The target is a DUF2958 domain-containing protein.

Target sequence: METFELASLLVRQGSEEWPVSFERARLFVIQQYGTFSWYIELDGMQQEALLRRFAESLDIDVSVQAVTVGGKSLSGDGFFHPNPQKRAAAVRGQGELGGYH

Starting binder: MSKLEELKKVYKESGGEARKLRELLEGLSDIFSEKEIEFLTESLPSFHGIAQARKGEVSEEEIERELEEDIENLLAQIERHREFKRRQ

Predicted structure:
């Protein structure tokens, strides 16, 4: 499993986009037996309205653009899963992660 | 049987496979709408896949607890969506 600390994250859905504010964000890449998976963990989010928007919706498909603290640009599609009680969220990656290879 | 236990049972019976999970969830159409079943079909494997990827780093008991927490969060999200629709 490979882990990237994120410096920035932009989340998009339809015509809307949100730069995400976090205390810590990590992107994980998992490659096992010919499968490729990735996900993002977001901690210390203070954008309550953003968390509430997704927490009250069943439409959770998003695209993301991330920049690692090392300067690597990563992008992809996924599912945004909020946890407003913990001021946290996850993005469960769907398909490829652009910029990883 | 609670919704939590029903979903946990259905997910385990599916082996985590999306097609099988969808088939089993359609058997719960008296509890969940078609949109809610689609949401659960997309969300449960996504959540549990992350826990399985961490298998060598955490215990099986912790993985089971994470599955239960994930299901509780998804059920809460469904209820929040139902309440939002009732306000319209």
């Amino acid at each position: 499993m490979e882990t990237f600390e994120l410096a920035s994250l932009l989340v998009r859905q339809g015509s809307e986009e949100w730069p995400v504010s976090f205390e810590r964000a990590r992107l994980f890449v998992i490659q096992q037996y010919g499968t490729f998976s990735w996900y993002i963990e977001l901690d210390g989010m203070q954008q309550e309205a953003l968390l509430r928007r997704f927490a009250e919706s069943l439409d959770i498909d998003v695209s993301v653009q991330a920049v690692t603290v090392g300067g690597k640009s990563l992008s992809g599609d996924g599912f945004f899963h909020p946890n407003p009680q913990k001021r946290a969220a996850a993005v469960r990656g769907q398909g490829e992660l652009g910029g990883y290879h | 049987m609670s919704k939590l236990e029903e979903l946990k049972k259905v997910y385990k019976e599916s082996g985590g496979e999306a097609r099988k999970l969808r088939e089993l969830l359609e058997g719960l159409s008296d509890i969940f709408s078609e949109k809610e079943i689609e949401f659960l079909t997309e969300s449960l494997p996504s959540f549990h896949g992350i826990a399985q990827a961490r298998k060598g780093e955490v215990s099986e008991e912790e993985i089971e607890r994470e599955l239960e927490e994930d299901i509780e969060n998804l059920l809460a999200q469904i209820e929040r969506h139902r309440e939002f629709k009732r306000r319209q």

All structures here were predicted, and every outcome was computed from them rather than measured.

The first mutant was L4F/E57L. The binder's Leu4, in helix 1, had no consistent target contact, and its loop residue Glu57 only grazed target Met1. Computed binding went up, making this the reference. Phe4 also lacked a partner, but Leu57 rested against target Gln32, which gained a hydrogen bond with the backbone of binder Ala53. Better loop packing seemed the likely cause, though neither mutation was tested alone.

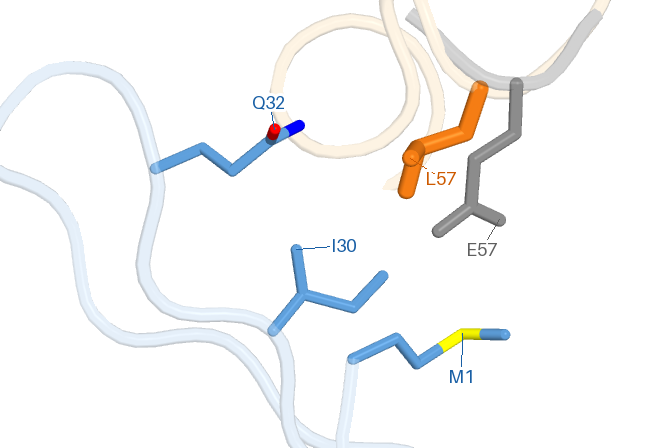
E57L near target Met1, Ile30 and Gln32 (blue), with the old side chain (gray) overlaid on the pose of the new one (orange). Here and below, any dashes link polar atoms that lie close in one sampled model; the text goes by what most predictions agree on, which may be fewer bonds.

E42K changed a helix 3 glutamate that lay against target Phe79, close to the similarly charged target Asp61. The calculation favored it, and it was carried forward. Lys42 kept the ring contact and formed a salt bridge with Asp61, presumably turning repulsion into attraction.

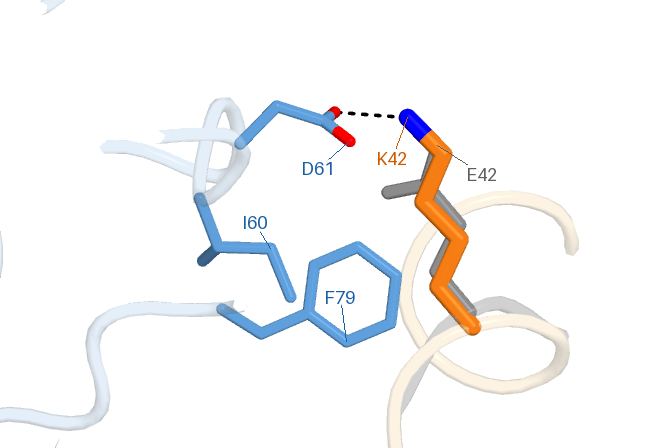
E42K beside target Ile60, Asp61 and Phe79.

F39I/L57K altered Phe39 in helix 3, which touched target Leu58 and Ile60, and Leu57, which now touched target Met1 and Gln32. The modelled interaction got weaker. Ile39 retained both partners, while Lys57 kept only Met1. Reduced hydrophobic coverage at either site could have been responsible.

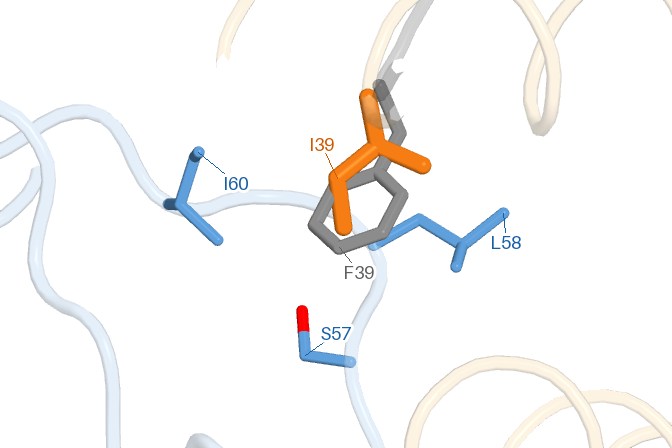
F39I with target Ser57, Leu58 and Ile60.

L57F put a ring in place of the loop leucine lying against target Met1 and Gln32. Computed binding held level, so the reference kept leucine. Phe57 reached the same two residues, suggesting that the extra bulk found little more to cover.

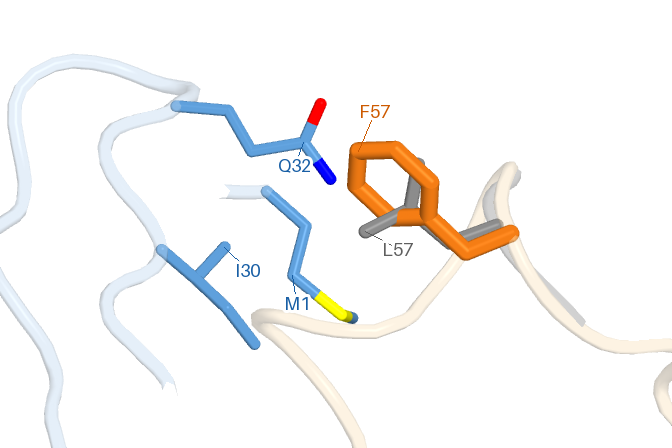
L57F with target Met1, Ile30 and Gln32.

In helix 4, F84H replaced a phenylalanine that leaned on target Glu56. The calculation had no real preference, and the mutation was left out. His84 preserved the contact and added a hydrogen bond to Glu56, which may have gained little in competition with water.

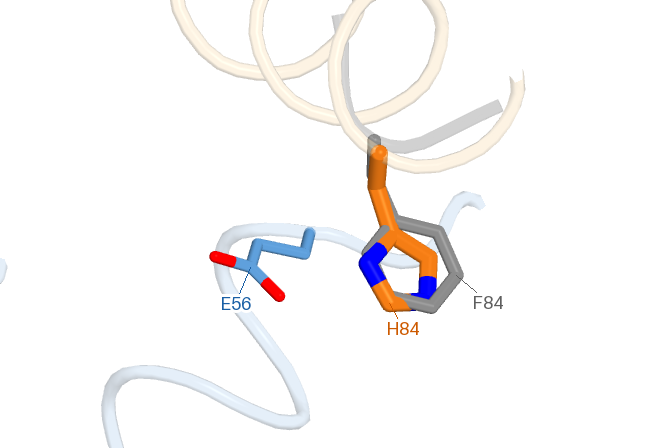
F84H next to target Glu56.

I50A/H81F changed the binder's Ile50, which met target Tyr39 from helix 3, and its His81, which lay along target Glu56, Ser57 and Leu58 from helix 4. The pair was predicted to diminish binding. Phe81 kept all three neighbors, but Ala50 lost Tyr39 and only brushed target Arg92. That lost packing was a plausible cause, although the two mutations were not separated.

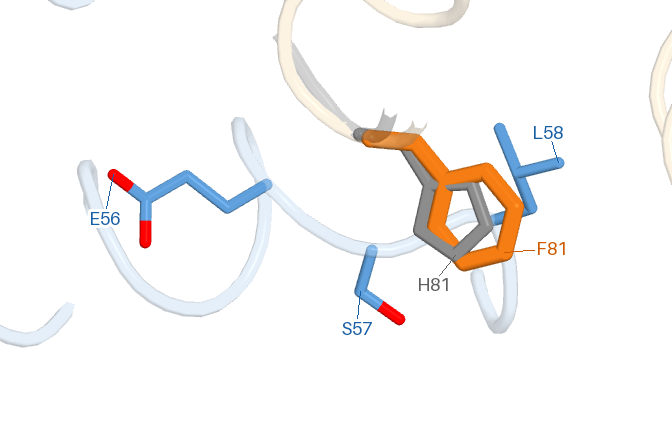
H81F alongside target Glu56, Ser57 and Leu58.

F39L/R80L involved Phe39, against target Leu58 and Ile60, and Arg80 in helix 4, which touched target Ala55 and Glu56 and hydrogen-bonded to the Ala55 backbone. The modelled interaction was about as strong as before, and neither mutation was kept. Leu39 touched only Ile60, and Leu80 only Ala55. New hydrogen bonds from binder Asn73 and His81 to the target backbone may have offset the losses.

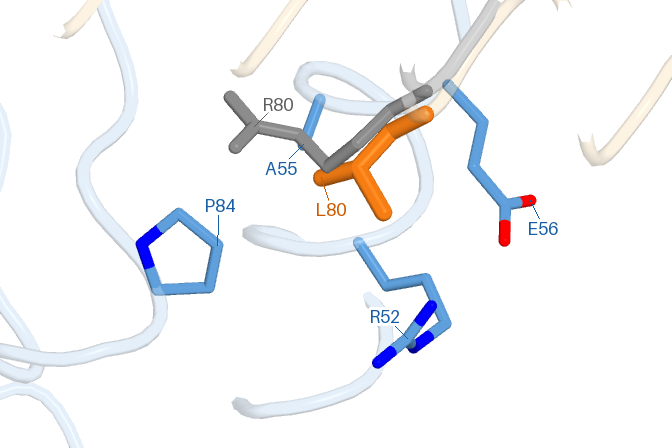
R80L with target Arg52, Ala55, Glu56 and Pro84.

I78F enlarged a helix 4 residue that just reached target Leu58. It was expected to hurt binding. Phe78 made fuller contact with Leu58, while binder His81 lost its packing against target Ser57 and bonded to the backbone of target Glu56. The ring may have crowded its neighbors, but the contacts gave no clear explanation.

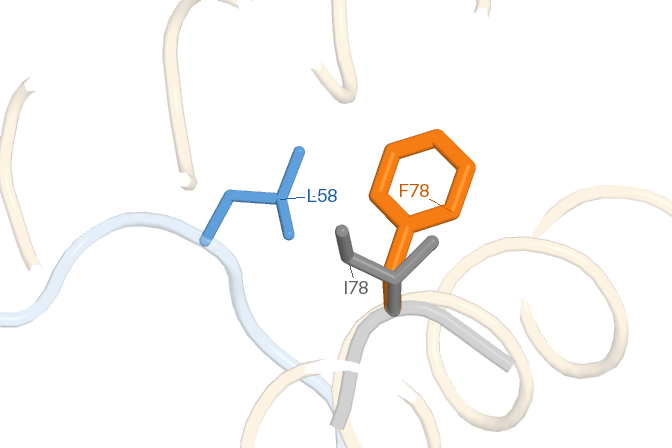
I78F beside target Leu58.

I78V shortened the same isoleucine at the edge of target Leu58. Predicted binding was essentially unchanged, and the reference stood. Val78 still skimmed Leu58, so the missing methyl group had probably contributed little.

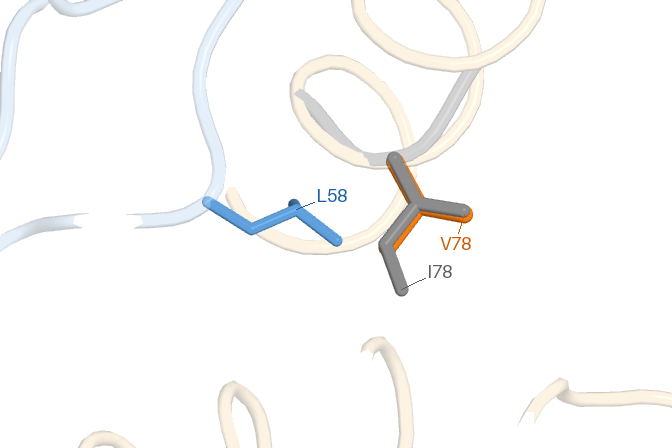
I78V beside target Leu58.

L57I swapped the loop leucine touching target Met1 and Gln32 for its isomer. The calculation was indifferent, and leucine stayed. Ile57 held both contacts, as phenylalanine had, suggesting that this spot accepted several hydrophobic shapes.

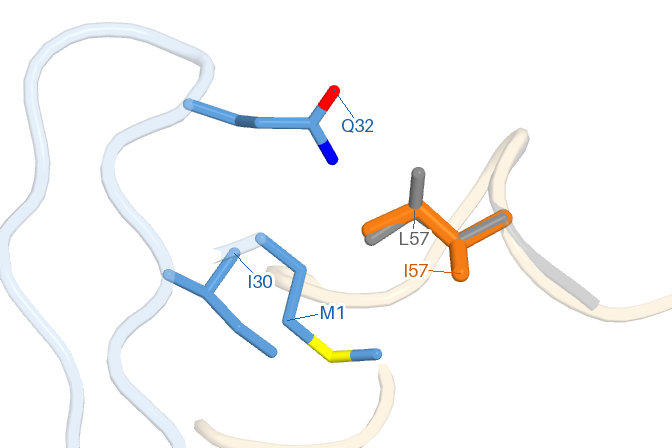
L57I with target Met1, Ile30 and Gln32.

Q77V replaced a helix 4 glutamine that hydrogen-bonded to the backbone of target Phe54 and Ser57 and rested on target Pro82. Computed binding went down. Val77 touched target Ala55 instead, and binder His81 lost contact with target Ser57. A valine side chain cannot form hydrogen bonds, so losing those backbone anchors was the likely cost.

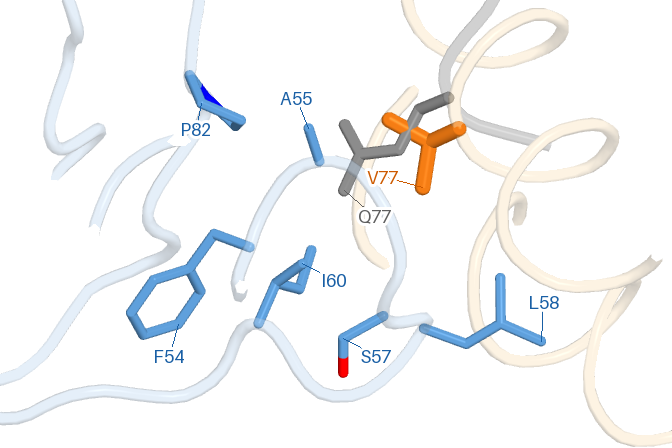
Q77V among target Phe54, Ala55, Ser57, Leu58, Ile60 and Pro82.

E69R reversed the charge of a helix 4 glutamate that formed a salt bridge with target Lys86. The mutation was predicted to be neutral and was not adopted. Arg69 found no lasting partner. The bridge was apparently dispensable, perhaps because it was exposed and the arginine could turn toward solvent.

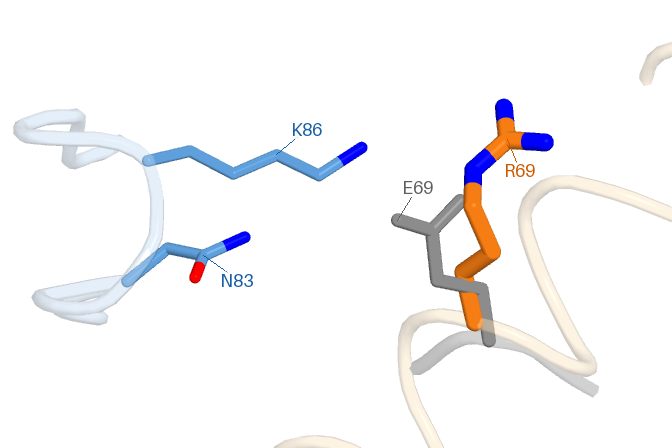
E69R near target Asn83 and Lys86.

S46R/F84A changed Ser46 in helix 3, which touched target Phe79 and hydrogen-bonded to target Gln94, together with Phe84, which sat against target Glu56. The calculation disfavored this mutant. Arg46 kept serine's partners and added target Arg92 and Gly93, while Ala84 still reached Glu56. Placing a positive charge beside Arg92 might have been costly, as might shrinking binder residue 84; the contacts did not settle it.

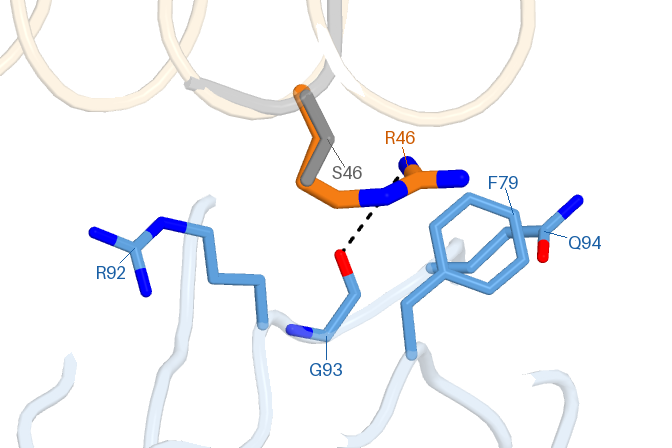
S46R with target Phe79, Arg92, Gly93 and Gln94.

I50M/L74P altered Ile50, against target Tyr39, and Leu74 in helix 4, which lightly touched target His81. The modelled interaction got much weaker. Met50 still met Tyr39, but Pro74 had no stable contact, and the binder's Leu57, Gln77 and His81 each lost some packing. Proline disrupts helical hydrogen bonding, so a distorted helix 4 was the leading suspect, though methionine could have contributed.

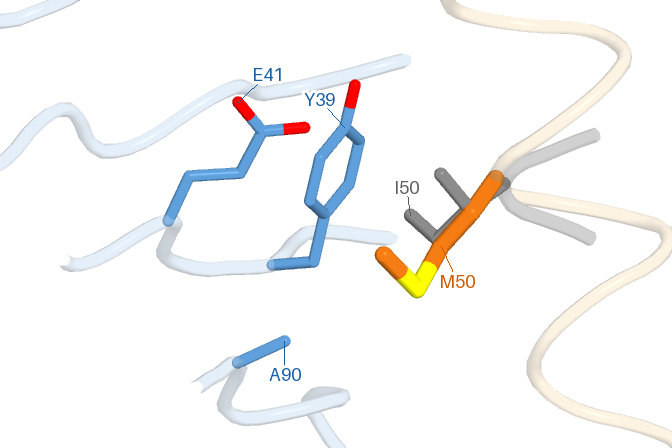
I50M near target Tyr39, Glu41 and Ala90, with the old binder overlaid on the new pose.

Q52I changed a helix 3 glutamine in marginal contact with target Tyr33. Computed binding hardly moved, leaving the reference in place. Ile52 was just as peripheral, and probably buried too little surface to matter.

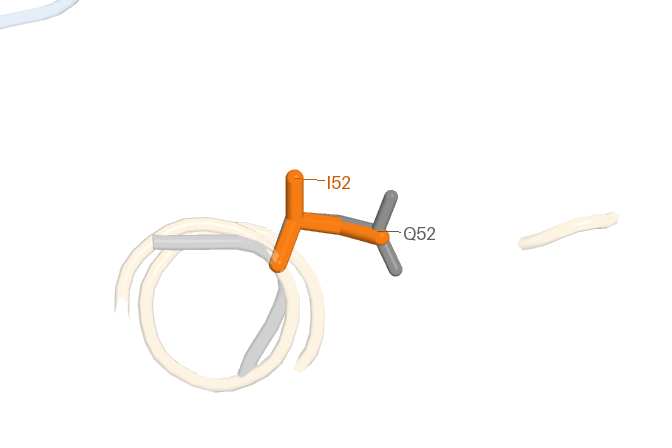
Q52I, with no target residue near enough to draw.

L57Q/F84R put polar residues in place of Leu57, against target Met1 and Gln32, and Phe84, against target Glu56. The pair was expected neither to help nor to hurt, and was not retained. Gln57 only grazed Met1, and Arg84 scarcely reached Glu56. A new hydrogen bond from binder Ser46 to target His81 may have compensated. In this combination, at least, binder position 57 did not have to be hydrophobic.

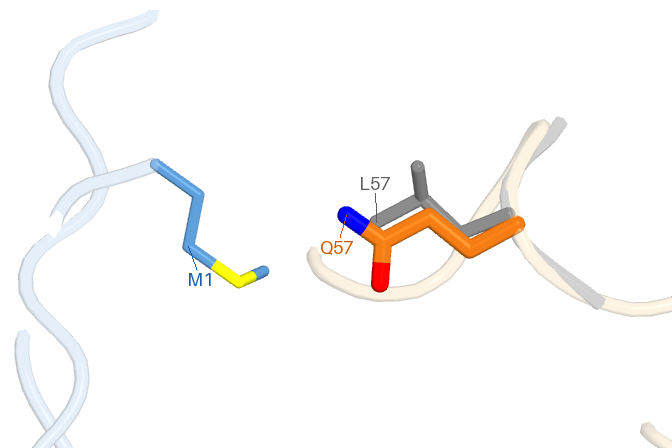
L57Q near target Met1, with the old binder overlaid on the new pose.

L74T placed a smaller, polar residue where the helix 4 leucine had brushed target His81. It was predicted to boost binding and became the reference. Thr74 made no persistent target contact, but binder Ser46 and the backbone of binder Ser43 gained hydrogen bonds with target Arg92, and binder Lys55 settled against target Tyr33. The benefit was probably indirect, perhaps from letting helix 3 seat differently.

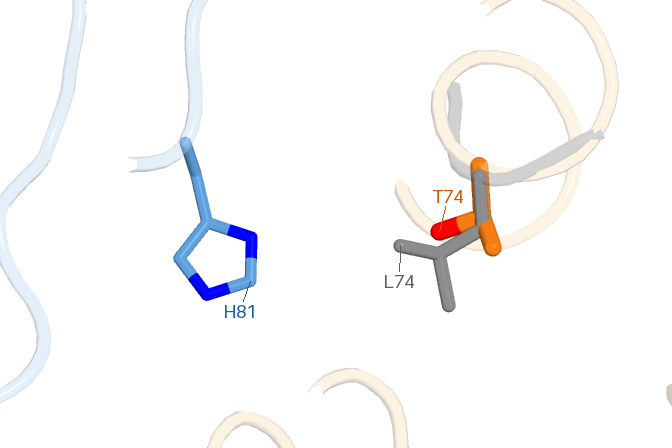
L74T near target His81.

That mutant, carrying L4F/E42K/E57L/L74T, was the best overall, with a confidently modelled interface and far better computed binding than the start.

Final binder: MSKFEELKKVYKESGGEARKLRELLEGLSDIFSEKEIEFLTKSLPSFHGIAQARKGLVSEEEIERELEEDIENTLAQIERHREFKRRQ

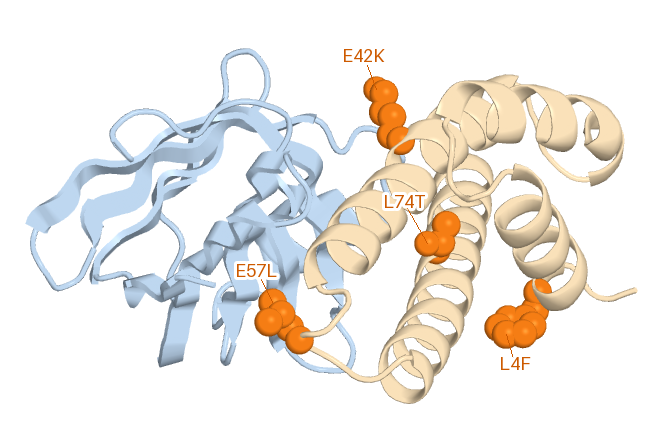
The final complex, with the target pale blue, the binder pale orange and side chains that differ from the start as orange spheres.

Against this target, the predictions favored an interface carried by binder helices 3 and 4 and the loop between them. The clearest preferences were a positive side chain at binder position 42, facing target Asp61, and a hydrogen-bonding glutamine at 77, facing the backbone of target Phe54 and Ser57. Threonine was preferred to leucine at binder position 74. Less certainly, since the evidence came from paired mutations, they favored hydrophobic side chains at binder position 39 (against target Leu58 and Ile60), 50 (against target Tyr39) and 57 (against target Met1 and Gln32), with serine at 46 beside target Arg92. Binder His81 lay along target Glu56 to Leu58 and was never changed alone, while binder positions 52, 69 and 84 tolerated the single substitutions tried.

The predictions argued against an acidic residue facing target Asp61, valine at binder position 77, a bulky ring at 78 and, most likely, proline within helix 4.